Mutating a minibinder against a C39 family peptidase

The surface this binder covers, on a C39 family peptidase from an unclassified Microcoleus, is built largely from loops, with a few strands alongside. It presents aromatic rings and histidines interspersed with acidic side chains.

Target sequence: MKNFVKLDVPYLSQLDNKRNPTGSCNVTSVAMCLLWGGVTPHQQGIQLEDELYGYMEKRRLDRHSPQDLATLVRDYGLNDNYTATATIDAVKAHLSEGNPCITHGYFTEFGHIIVLTGYDEKGFLVHDPYGEWFPGGYRTDLSGEYLHYSYDLIERTCIPDGLFWVHFISK

Starting binder, 65 residues: MLTKEEKKLRKRIIRLFREESIKNEKNLLSGYDEEEFDRKFLKVLKKGNLTDEEIVEEIKKLFPR

Computed backbone of the complex, before any changes:
């Protein structure tokens, strides 16, 4: 397994979304993976994540459901193998093959969704659509692009109950 | 702003949502911010005399979709 991985995933912030900018981490994280996969918006003049928000509403898909997020990914032409019982090693293996992941974590009290874009010896490289997380709270005025979140942080926030909810995205 | 007692209840309600989310493999609160949740929480509390479980169910009725 490689010691360092950094995938070329486009970064999107949820904070400039027209639709639900404080609650659209789900579709924004999917959008980053879709862009990585070569998907472009079907609608002109609309950010992909806003299109995805509307698509999910129109198709009665639930943004809070990982199964429905996986359906969204597949509807847009990529593969999504979701599991609630992922491991850090499985994520690292998938990343080392050149493929991103999406995960859920309690970076906020209510839960948040981020993209895993790489790793090194000490943690994951992530795209956080909400900005940069700190122990005292988010700095939403800072970029969430290629942040380094330690394995300890990931274990505490994403695996606090022993379950690791991960979308294994591929072309 | 929430009172001390409302903050204690809020913690219990969020815990119940997290427990249900794990059971159903679906994060029921993901995609909501604190302001939106608190507004809906306080709206439900105006009904009065609800159990914690009833509060959870009433809040769910106020979420989109």
């Amino acid at each position: 397994m490689k010691n360092f991985v950094k995938l070329d995933v486009p970064y999107l912030s949820q904070l400039d979304n027209k639709r639900n900018p404080t609650g659209s981490c789900n579709v924004t994280s999917v959008a980053m993976c879709l862009l990585w996969g070569g998907v472009t918006p079907h609608q002109q003049g609309i950010q992909l994540e806003d299109e995805l928000y509307g698509y999910m509403e129109k198709r009665r898909l639930d943004r809070h459901s990982p199964q429905d997020l996986a359906t969204l990914v597949r509807d847009y032409g990529l593969n999504d193998n979701y599991t609630a019982t992922a491991t850090i090693d499985a994520v690292k293996a998938h990343l080392s093959e050149g493929n991103p992941c999406i995960t859920h974590g309690y970076f906020t009290e209510f839960g948040h969704i981020i993209v895993l874009t790489g790793y090194d010896e000490k943690g994951f490289l992530v795209h956080d659509p909400y900005g940069e997380w700190f122990p005292g709270g988010y700095r939403t005025d800072l970029s969430g692009e290629y942040l380094h979140y330690s394995y300890d942080l990931i274990e505490r926030t994403c695996i606090p109950d022993g379950l690791f909810w991960v979308h294994f995205i591929s072309k | 702003m929430l009172t001390k007692e409302e903050k204690k209840l809020r913690k219990r309600i969020i815990r119940l949502f997290r427990e249900e989310s794990i059971k159903n493999e679906k994060n029921l609160l993901s995609g909501y911010d604190e302001e939106e949740f608190d507004r809906k929480f306080l709206k439900v509390l105006k009904k009065g005399n609800l159990t914690d479980e009833e509060i959870v169910e009433e809040i769910k009725k106020l979420f989109p979709r």

At the start, the binder's first helix sets Arg10 against target Glu109, Ile14 against target Glu109 and Phe110, Arg18 against target Tyr106, and Ile22 against target Asp161. The loop that follows runs past target His64, His104 and Thr22, and the second helix brings binder Phe37 onto target Phe110. Every structure here, and every gain or loss, is estimated by computation rather than measured. Each trial mutates the working design, meaning the best so far, and is judged against it.

Trial 1, R18W/Y32N, is predicted to be harmful. Binder Arg18 and Tyr32 normally rest on target Tyr106 and His64, respectively. The variant cannot be placed reliably, so disruption of those contacts is only a plausible explanation.

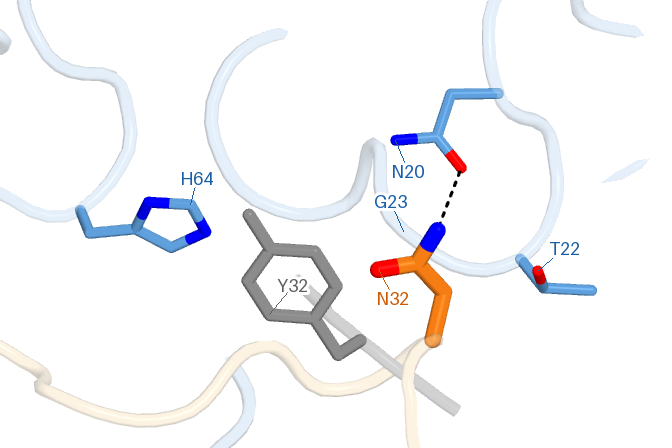
Y32N near target Asn20, Thr22 and His64, with the old side chain gray, the new one orange and target residues blue. These views use one predicted model apiece and draw its polar contacts as dashes; a bond that most other predictions lack is treated as absent in the text.

In trial 2, R18E/E25L is predicted to be very harmful. It reverses the charge beside target Tyr106 and replaces the glutamate lying on target Ala84. No dependable arrangement emerges, though a new carboxylate at binder position 18 may sit poorly among the target's acidic residues.

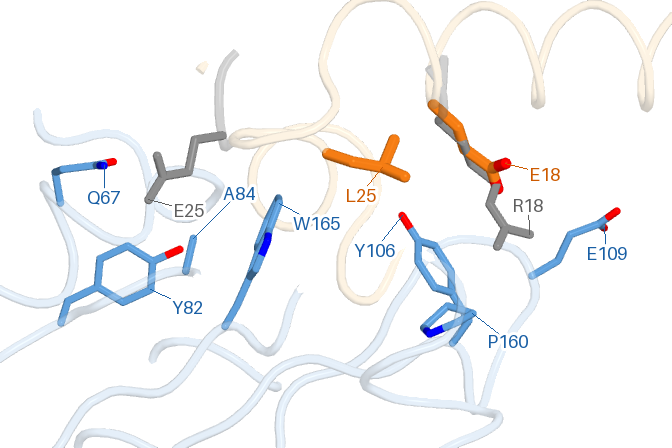
R18E/E25L laid onto the earlier pose, with target Tyr82, Ala84, Tyr106 and Glu109.

Trial 3 makes R18Q/I22P, and the prediction is strongly harmful. The original side chains meet target Tyr106 and Asp161, but the variant's placement is uncertain. Proline lacks the backbone NH that helical hydrogen bonding needs, so it may distort the binder's first helix.

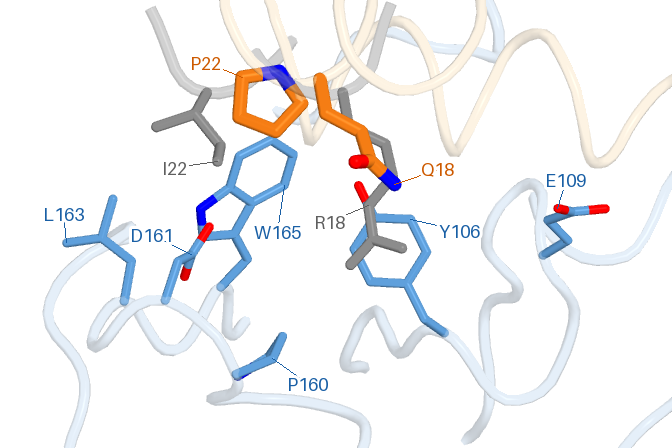
R18Q/I22P laid onto the earlier pose, with target Tyr106, Asp161 and Leu163.

Trial 4, I22R/K26G/D33S, is predicted to be helpful and becomes the working design. Binder Arg22 forms a salt bridge with target Asp161 and reaches target Leu163. Binder Gly26 gives up the lysine's salt bridge to target Asp62 and its packing against target His64 and Ser65, while binder Ser33 still touches target Thr22 without the old hydrogen bond. New hydrogen bonds join the binder's Glu25 backbone to target Tyr82 and binder Glu36 to target Asn20. The loop may be settling differently, but no single mutation can take the credit.

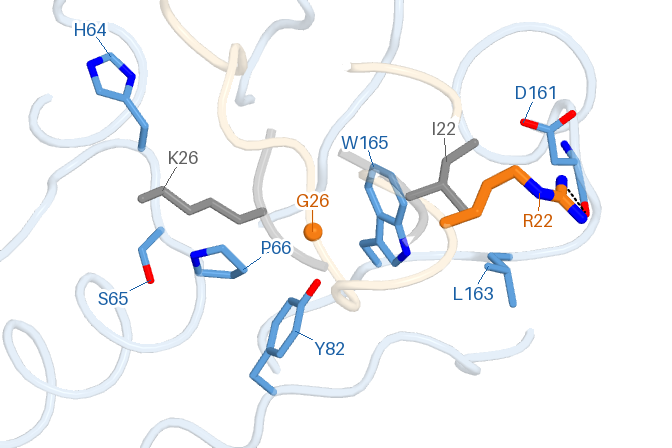
I22R and K26G with target His64, Ser65, Asp161 and Leu163.

For trial 5, R10Y/R22E/L28A, the predicted effect is very harmful. It removes the arginines that pair with target Glu109 and Asp161, along with a leucine that has no consistent contact. Poorer charge matching is a reasonable guess, with no trustworthy structure to confirm it.

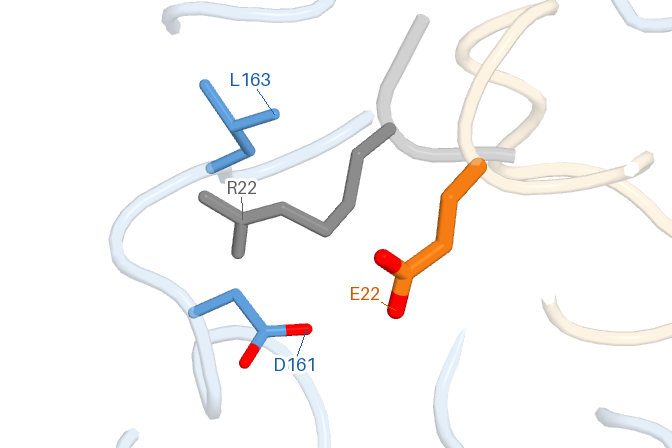
R22E laid onto the earlier pose, beside target Asp161 and Leu163.

Trial 6 introduces E25S/S30D/Y32F, predicted to be highly harmful. Binder Ser25 loses the packing against target Ala84, and binder Phe32 stays on target His64. Binder Asp30 adds hydrogen bonds to target His104 and the His112 backbone while pressing against target Gly111 through Ile113. More contacts need not mean a better design: burying a carboxylate strips away its water, which may cost more than the new bonds repay.

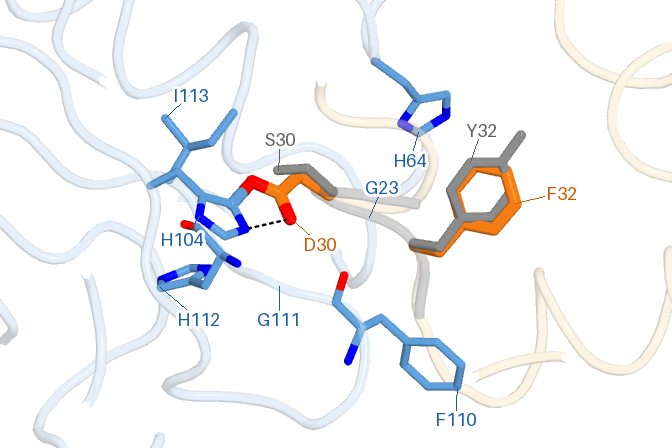
S30D and Y32F with target His64, His104, Gly111, His112 and Ile113.

R22E/S30L, trial 7, is predicted to be very harmful. Binder Glu22 puts a negative charge beside target Asp161, replacing attraction with likely repulsion. Binder Leu30 lies against target Gly111 through Ile113 but loses the backbone hydrogen bond to target His64. Taken with trial 6, this hints that binder position 30 suits a small side chain.

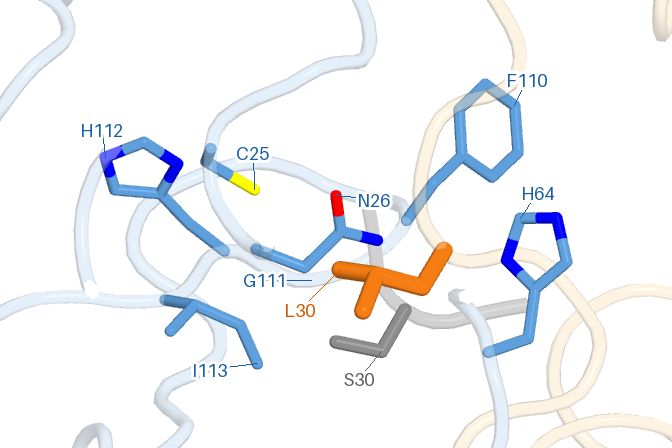
S30L with target His64, Gly111, His112 and Ile113.

Trial 8, N24S/E36L, is predicted to be strongly harmful. Binder Asn24 only grazes target Gln67, whereas binder Glu36 hydrogen bonds to target Asn20 and forms a salt bridge with target Arg63. Leucine can do neither. The binder shifts and several loop contacts disappear, suggesting that the glutamate helps hold it in position.

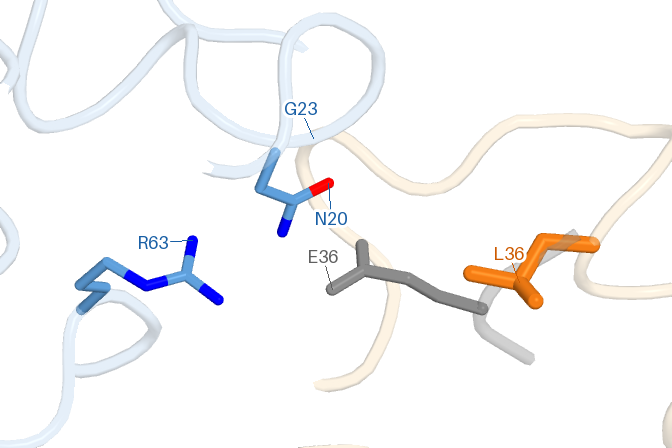
E36L with target Asn20, Gly23 and Arg63.

In trial 9, R18M/E35S comes out as very harmful in the prediction. Binder Glu35 merely brushes target Thr22, so suspicion falls on binder Arg18 and its contact with target Tyr106. Methionine is long but uncharged, which may be inadequate here, although the variant has no reliable placement to inspect.

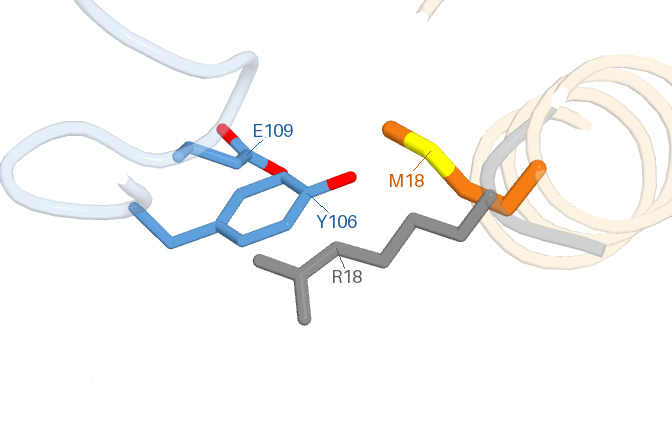
R18M with target Tyr106 and Glu109.

Trial 10 combines I14L/S21A/L28V and is predicted to be harmful. Binder Leu14 keeps the contacts with target Glu109 and Phe110, and the other two positions hardly meet the target. These local contacts do not explain the result. Farther off, binder Asn27 loses its hydrogen bond and packing with target His104, so the effect may be indirect.

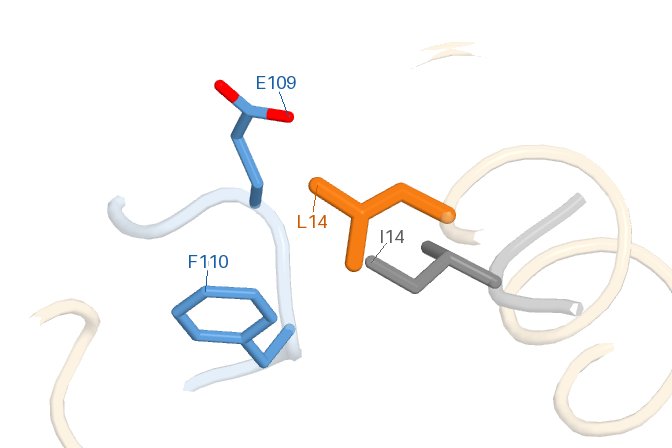
I14L with target Glu109 and Phe110.

Trial 11, R10K/R18V/G26A, is predicted to be highly harmful. Binder Lys10 keeps the positive charge yet loses the salt bridge to target Glu109. Binder Val18 still meets target Tyr106, and binder Ala26 makes only glancing contacts. The loop also loses hydrogen bonds to target Tyr82, Phe110 and Gly111, so the damage may be spread across the interface.

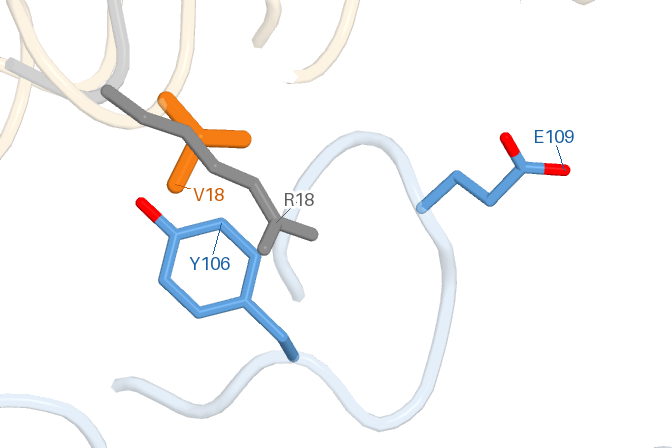
R18V with target Tyr106 and Glu109.

With R18F/E34Y, trial 12 is predicted to be very harmful. Aromatic rings replace the flexible, charged side chains lying on target Tyr106 and Phe110, and no convincing complex results. An aromatic partner does not guarantee that another ring will fit, though the cause here remains unresolved.

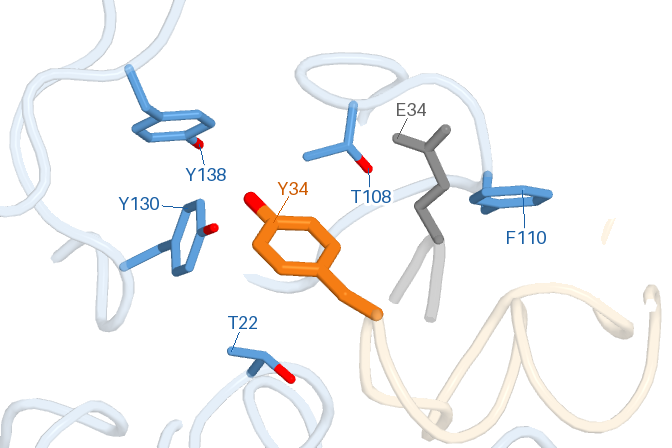
E34Y laid onto the earlier pose, with target Thr22, Phe110 and Tyr130.

Trial 13, R22I/F63Y, is predicted to be helpful, and both mutations enter the working design. Binder position 22 returns to isoleucine, still against target Asp161 but without the salt bridge or the contact with target Leu163. Binder residue 63 has no lasting target contact before or after. The contacts do not explain the gain, but they show that this salt bridge is dispensable here.

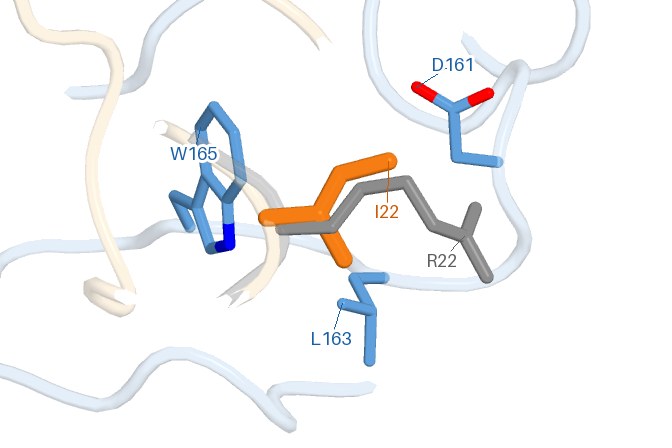
R22I with target Asp161, Leu163 and Trp165.

In trial 14, Y32N/E36W is predicted to be strongly harmful. It removes both the ring resting on target His64 and Phe110 and the carboxylate that engages target Asn20 and Arg63. Losing two supports together may be why the variant cannot be positioned with confidence.

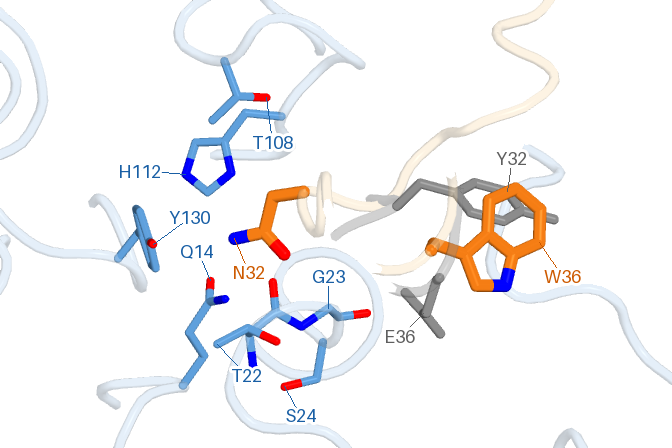
Y32N/E36W laid onto the earlier pose, with target Thr22, Gly23 and His112.

Trial 15, Y32N/E36D, is predicted to be harmful. The binder shifts, and its Asn32 trades ring packing for a backbone hydrogen bond with target Thr22. Binder Asp36 keeps the negative charge but finds no stable partner. Aspartate is one methylene shorter than glutamate, so reach may matter as well as charge.

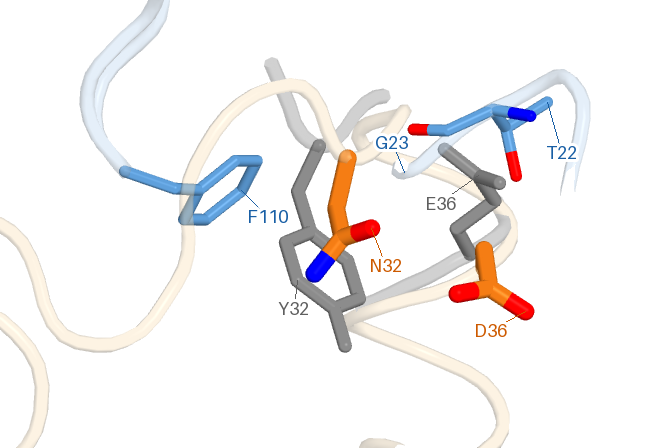
Y32N/E36D with the old binder laid onto the new pose, near target Thr22, Gly23 and Phe110.

Trial 16, G26Q/E34R, is predicted to be helpful and is carried forward. Binder Gln26 packs against target Pro66, which glycine only skims. Binder Arg34 stays on target Phe110, and its positive charge may better suit the neighbouring target Glu109. Binder Arg10 gains contact with target Phe110, binder Ile22 reaches target Leu163, and binder Asn27 hydrogen bonds to target Tyr106 in place of the target's Phe110 backbone. The bond from binder Glu25 to target Tyr82 is lost. The contributions of the two mutations cannot be separated.

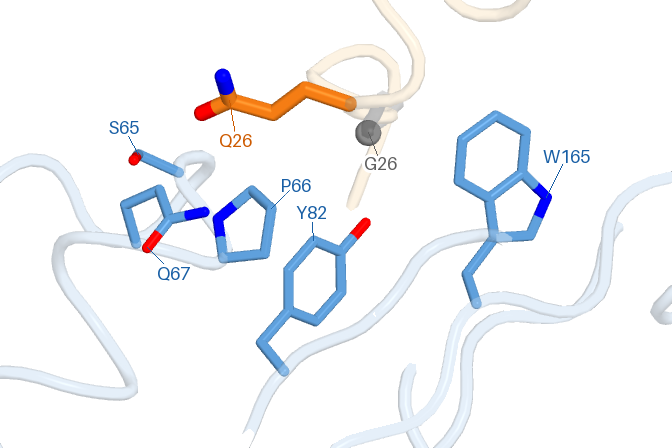
G26Q with target Pro66, Tyr82 and Trp165.

The design from trial 16 is the best overall. It differs from the start by K26Q/D33S/E34R/F63Y, is predicted to be far better, and has a confidently modelled interface.

Final sequence: MLTKEEKKLRKRIIRLFREESIKNEQNLLSGYSREEFDRKFLKVLKKGNLTDEEIVEEIKKLYPR

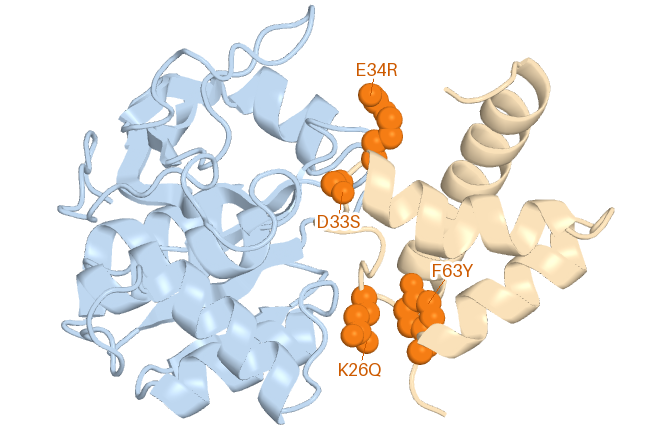
The final complex, with the target pale blue, the binder pale orange and the side chains that differ from the start as orange spheres.

The predictions favor a binder that surrounds target Phe110 with nonpolar surface, here from its Ile14, Leu29 and Phe37, joined by the long side chains of its Arg10 and Arg34. They also favor positive charge along the first helix: in the final model, binder Lys11 pairs with target Glu109, and binder Arg18 lies on target Tyr106 while pairing with target Asp161. Every variant replacing Arg18 fares worse. Binder position 22 accepts isoleucine or arginine, whereas variants with glutamate or proline there do poorly.

In the binder's loop, the favored pattern is Gln26 against target Pro66, Asn27 hydrogen bonding to target His104 and Tyr106, and Tyr32 on target His64. The binder's small Ser30 and Gly31 make backbone hydrogen bonds with the target's Phe110 and Gly111 segment, and the predictions discourage bulk or negative charge at position 30. On the second helix they favor Glu36, which reaches target Asn20 and Arg63, over shorter or hydrophobic replacements. Because every trial changes several residues, each of these preferences is an inference from mutations made in combination.